# Tuning a minibinder against an FMN-binding protein

The target was a pyridoxamine 5-phosphate oxidase-related FMN-binding protein from Desulfovibrionaceae.

Target sequence: MLETIRTLILSNDTCALATASDNQPHCSLMSYLPSADVGELYLLTSRSTKKYRNCLRNPSVSLLIDTRSRNANSAWAVSALTLEGESRQPATNEERERIKQEMVERLPHLARLAGHPDSEVLIVRLRSALLLDGVENSHFEAL

Starting minibinder, 80 residues long: SERRRELIELLKSIISYFKGKDDEFVRYVEEILKRAENGEDPSREELERILKHLQQAKESSGLPDDVLDFLIKEMKEIIQ

The target's site had two parts. One included strand residues Ser28, Leu29 and Thr45, with Lys51 nearby, and met binder positions 63 to 66, where a loop entered helix 4. The other, a mostly helical stretch from Pro108 to His116, faced binder helices 1 and 4.

All structures were computed, and so was every verdict on whether a change helped, hurt or maintained binding. Each design was made from the running best, initially the starting minibinder, and compared with it.

## 1. D65V and D66T

Together, D65V and D66T gave a predicted loss. Binder Asp65 had rested against target Leu29, while Asp66 had hydrogen-bonded to Thr45 and formed a salt bridge with Lys51. Threonine could not supply that charge, a plausible cost, but the new complex was too uncertain to interpret.

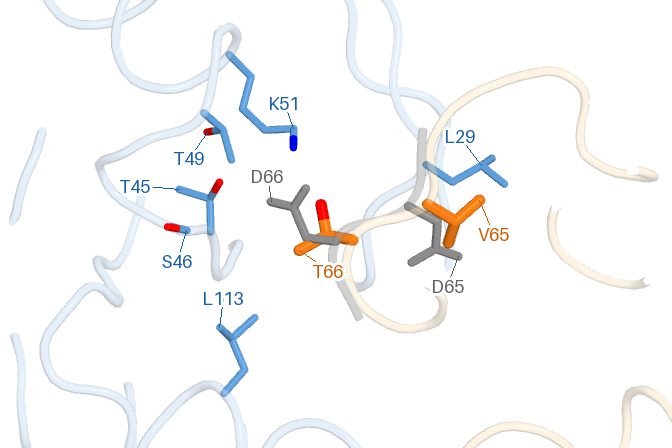
D66T and D65V, laid onto the earlier pose near target Leu29, Thr45 and Lys51, with old side chains gray, new ones orange and target residues blue. The close-ups each come from a single predicted structure, whose polar contacts are dashed; only those that persist from model to model count as bonds in the text.

## 2. E6N

E6N left computed binding about level and was not kept. Binder Glu6, in helix 1, had only grazed target Arg112, so its charge probably contributed little. Asn6 could not be placed reliably.

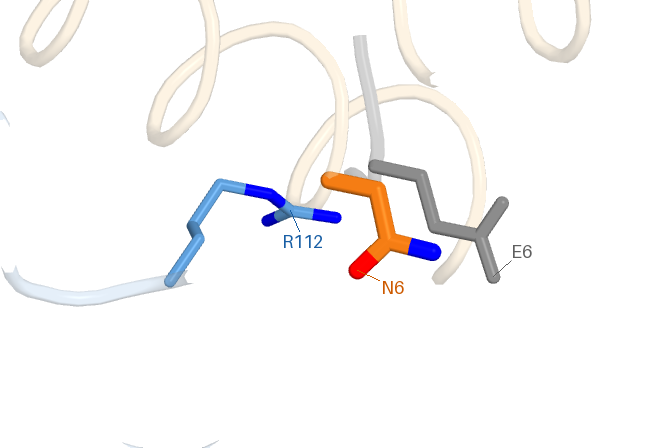
E6N beside target Arg112.

## 3. L63Y and D66W

The design with L63Y and D66W underperformed in silico. Binder Leu63 had lain along target Cys27, Ser28 and Leu29, and Asp66 had engaged Thr45 and Lys51. No dependable model emerged, though the bulky rings may have crowded the strands, and tryptophan offered Lys51 no countercharge.

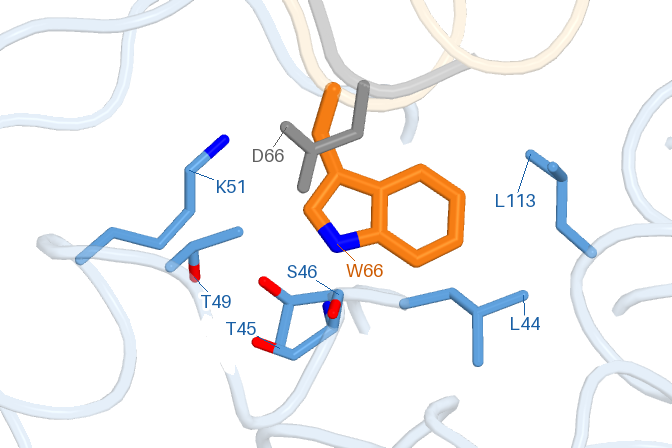
D66W near target Thr45, Ser46 and Lys51.

## 4. S16D

With S16D, computed binding went down. Binder Ser16, in helix 1, had nestled against target Pro108 and His109, hydrogen-bonding to the histidine's backbone and side chain. Aspartate's placement was unresolved, but a larger, charged group lacking a hydroxyl donor probably suited this close approach poorly.

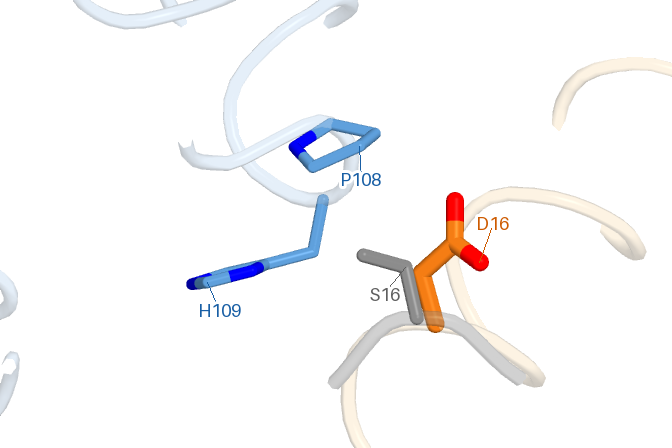
S16D beside target Pro108 and His109.

## 5. E9D and S16D

Combining E9D with S16D also brought a predicted loss. Binder Glu9 had merely brushed target Arg112, whereas Ser16 had engaged Pro108 and His109. The new contacts were uncertain, but S16D had been unfavorable alone and could have accounted for the result.

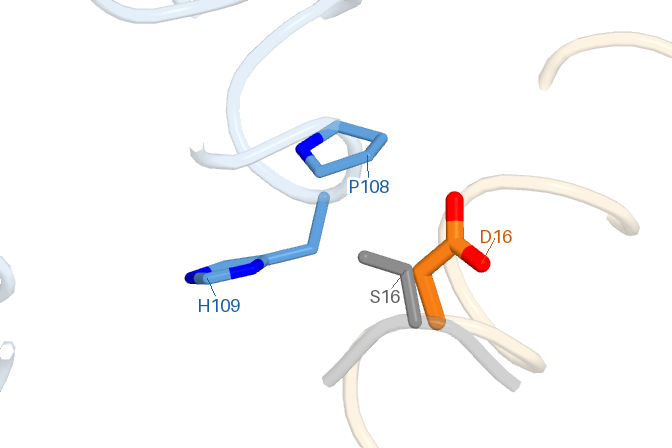
S16D, one of the paired changes, with target Pro108 and His109.

## 6. E9T and K21V

E9T plus K21V underperformed the running best in silico. Binder Glu9 and loop residue Lys21 had made only glancing contact with target Arg112 and Thr14, respectively. With no trustworthy new structure, the contacts did not explain the result.

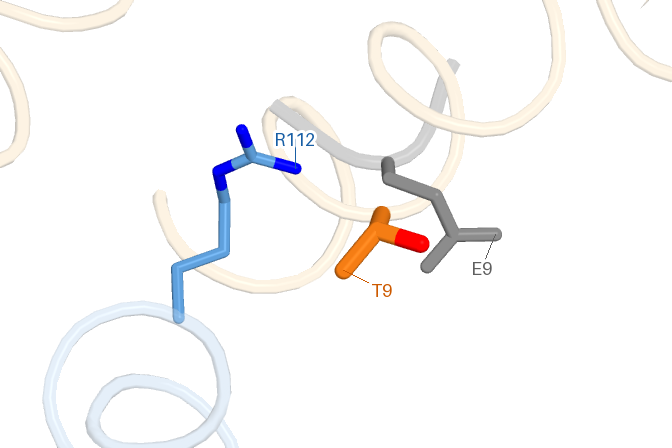
E9T near target Arg112.

## 7. S16A and L71F

S16A and L71F produced a large predicted gain, and this design became the running best. Binder Ala16 still sat against target Pro108 and His109, without serine's hydrogen bonds. In helix 4, Phe71 lightly touched His109, where Leu71 had made no lasting target contact.

Elsewhere, helix 1 engaged target Arg112 through packing by Glu6, a salt bridge from Glu9 and a hydrogen bond from Ser13 to the arginine's backbone. Binder Leu63 lost its packing against Cys27, as did Glu74 against Arg112. Small, helix-favoring alanine may have helped seat helix 1, or phenylalanine may have adjusted the helical bundle; neither was tested alone.

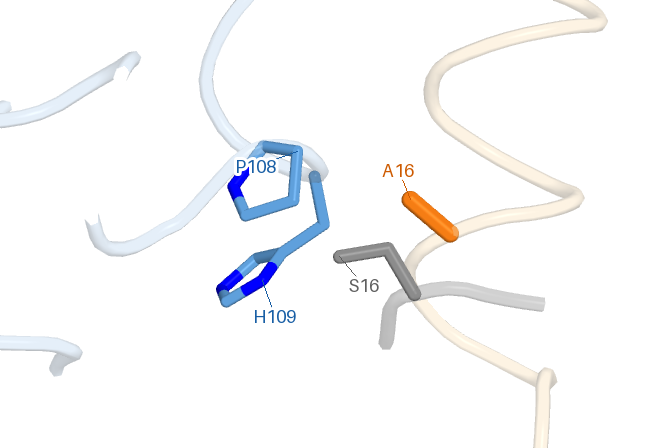
S16A next to target Pro108 and His109.

## 8. A16F and E74Q

After A16F and E74Q, computed binding fell sharply. Binder Ala16 had fitted against target Pro108 and His109, while Glu74 had formed a salt bridge with Arg112 and a hydrogen bond to His116. Crowding at 16 and lost charge at 74 were both plausible causes, with no reliable structure to separate them.

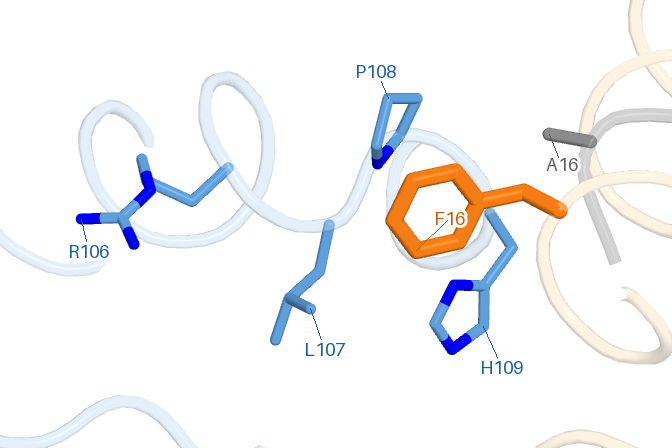
A16F near target Arg106, Leu107, Pro108 and His109.

## 9. Y17T

Y17T caused a large predicted loss. Binder Tyr17, in helix 1, had leaned on target His109. The new arrangement was uncertain, but short, branched threonine probably could not replace the aromatic surface and may also have destabilized the helix.

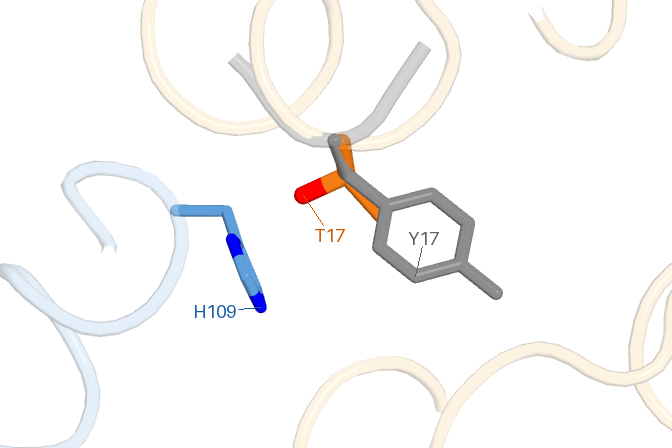
Y17T beside target His109.

## 10. L10T

L10T outperformed the running best in silico and was carried forward. Binder Leu10, in helix 1, had packed against target Arg112, whereas Thr10 hydrogen-bonded to it. A hydroxyl probably suited arginine's charged end better than a hydrocarbon did.

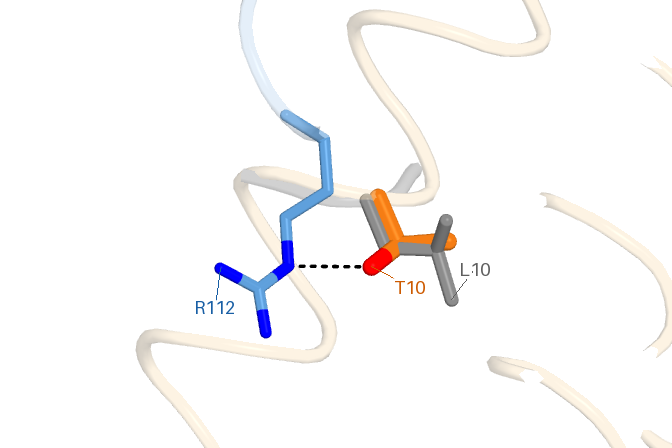
L10T beside target Arg112.

## 11. D66S and E74D

D66S with E74D lowered computed binding. Binder Ser66 kept Asp66's main-chain hydrogen bond with target Leu29 and added another bond to that backbone, but lost the Met30 packing and Lys51 salt bridge. Asp74 retained Glu74's salt bridge with target Arg112 and also packed against it.

New salt bridges joined binder Glu6 to Arg112 and binder Lys73 to Asp118. These apparently could not compensate, perhaps because the Lys51 pairing mattered more, although the shorter acid at 74 might have contributed.

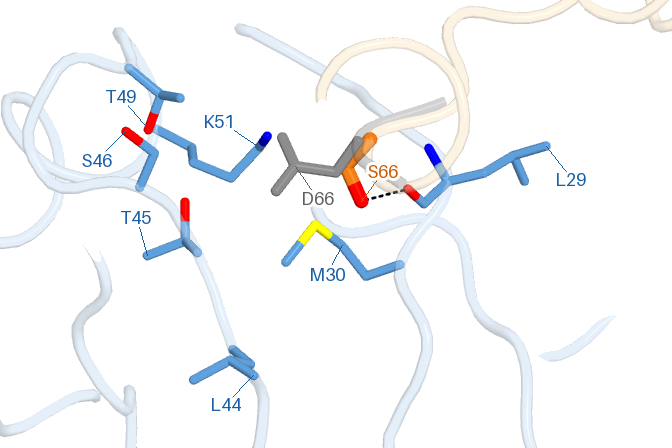
D66S among target Leu29, Met30, Thr45 and Lys51.

## 12. Q56E

Q56E made no appreciable difference to computed binding, so the running best stood. Neither glutamine nor glutamate at this helix 3 position made sustained contact with the target.

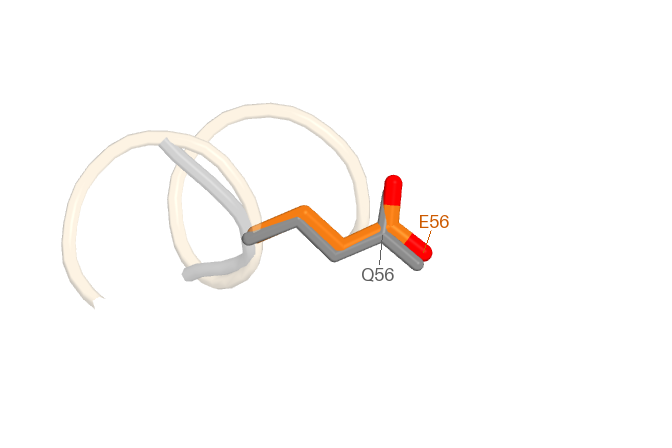
Q56E, with no target residue close enough to draw.

## 13. S13L and L63I

A large predicted loss followed S13L and L63I. Binder Ser13 had touched target His109 and hydrogen-bonded to the Arg112 backbone, while Leu63 had rested on Leu29. Leucine at 13 added bulk and removed the hydroxyl; isoleucine at 63 moved a branch nearer the backbone. Either could have spoiled the fit, and the complex could not be modelled with confidence.

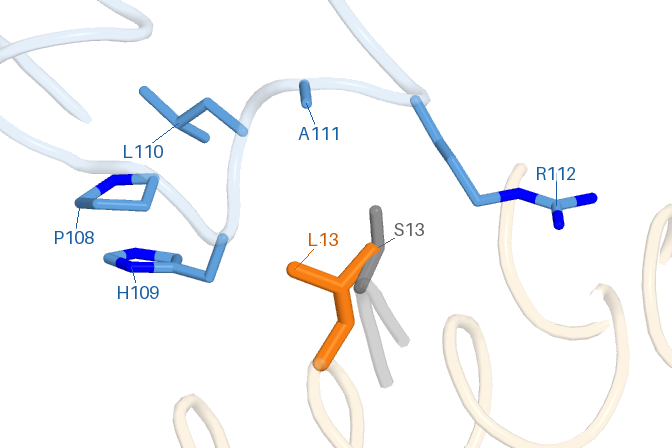
S13L near target Pro108 through Arg112.

## 14. P64D and D65N

The pair P64D and D65N underperformed in silico. Binder Asp64 preserved proline's packing against target Ser28 and main-chain bond with Leu29, adding packing and a hydrogen bond with His26. Asn65, however, only skimmed Leu29, where Asp65 had packed.

Binder Asp66 gained packing against Thr45 and Lys51 but lost its main-chain bond with Leu29, and Glu9 replaced Glu6 in packing against target Arg112. A looser hold on Leu29 may have outweighed the additions.

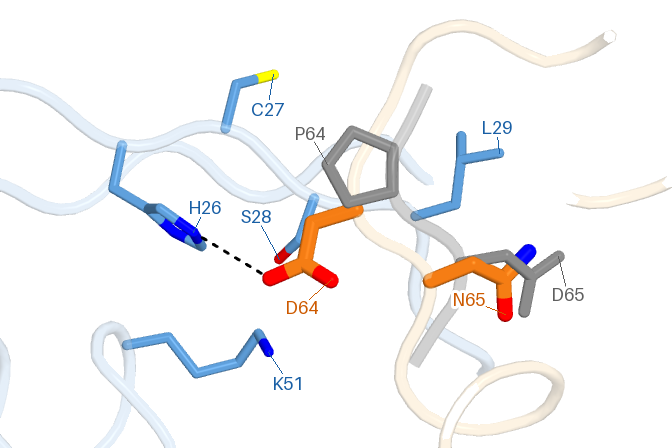
P64D and D65N near target His26, Ser28, Leu29 and Lys51.

## 15. P64D and F70I

With P64D and F70I, computed binding went up, and both changes entered the running best. Binder Asp64 again kept proline's contacts and engaged target His26, this time also forming a salt bridge with Lys51. In helix 4, Ile70 retained Phe70's packing against target Leu113 and His116, but not Arg112.

Binder Glu9 and Phe71 now packed against Arg112, and Asp66 against Thr45. That arginine lost its Glu6 packing, Glu9 salt bridge and Ser13 hydrogen bond. Because P64D also appeared in design 14, its company evidently mattered: keeping Asp65, introducing Ile70 or both may have made the difference.

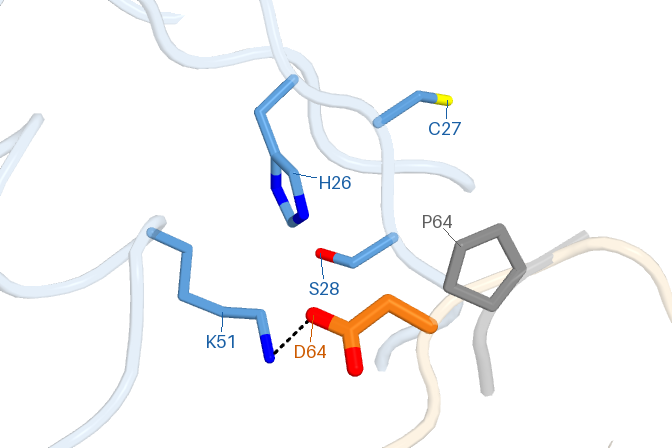
P64D with target His26, Cys27, Ser28 and Lys51.

## 16. V67A

V67A led to a predicted loss. Binder Val67, in helix 4, had pressed against target His109, which alanine scarcely reached. Removing two methyl groups probably left the histidine less well covered.

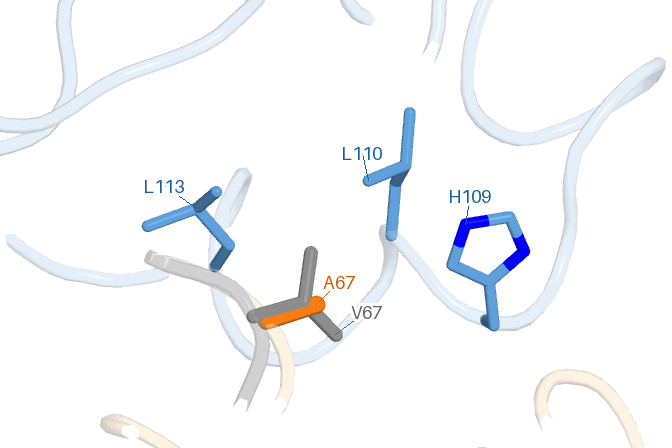
V67A near target His109, Leu110 and Leu113.

## 17. N38R and E59R

N38R and E59R roughly matched the running best in silico and were not kept. These binder positions, in helices 2 and 3, had no persistent target contact before or after. Binder Asp64 lost its hydrogen bond to target His26, suggesting that this bond was dispensable.

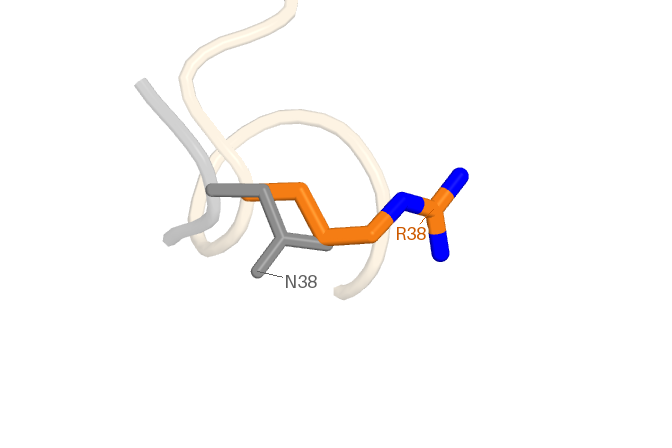
N38R, with no target residue near enough to show.

## The overall best design

Design 15 finished best, carrying L10T, S16A, P64D, F70I and L71F. It far outperformed the starting minibinder in silico, with a confidently predicted interface.

Final sequence: SERRRELIETLKSIIAYFKGKDDEFVRYVEEILKRAENGEDPSREELERILKHLQQAKESSGLDDDVLDIFIKEMKEIIQ

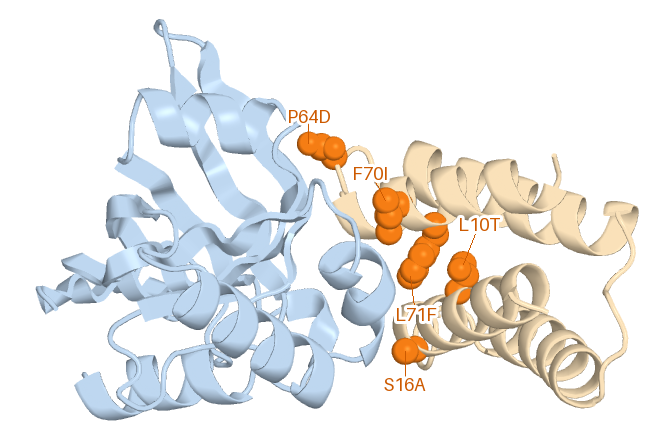
The final complex, with the target pale blue, the binder pale orange and side chains differing from the start as orange spheres.

## What this target wanted from a binder

Around target Pro108 and His109, the predictions favored small side chains at binder positions 13 and 16, an aromatic one at 17 and valine's nonpolar bulk at 67. Single changes argued against aspartate at 16 and against shrinking 17 or 67. The warning against bulk at 13 and 16 came only from paired changes.

Around target Arg112, the favored design combined packing from binder Glu9 and Phe71 with a salt bridge from Glu74, while nonpolar Ile70 covered target Leu113 and His116. Threonine was preferred to leucine at binder position 10, although its hydrogen bond was not among the final design's main contacts.

Along the strands, the predictions favored binder Leu63 against target Leu29, a main-chain bond from position 64 to that same residue, and aspartates at 64 and 66 facing target Lys51. Every design replacing binder Leu63, Asp65 or Asp66 gave a predicted loss. Although none of those changes was tested alone, the predictions favored keeping this segment acidic and its leucine in place.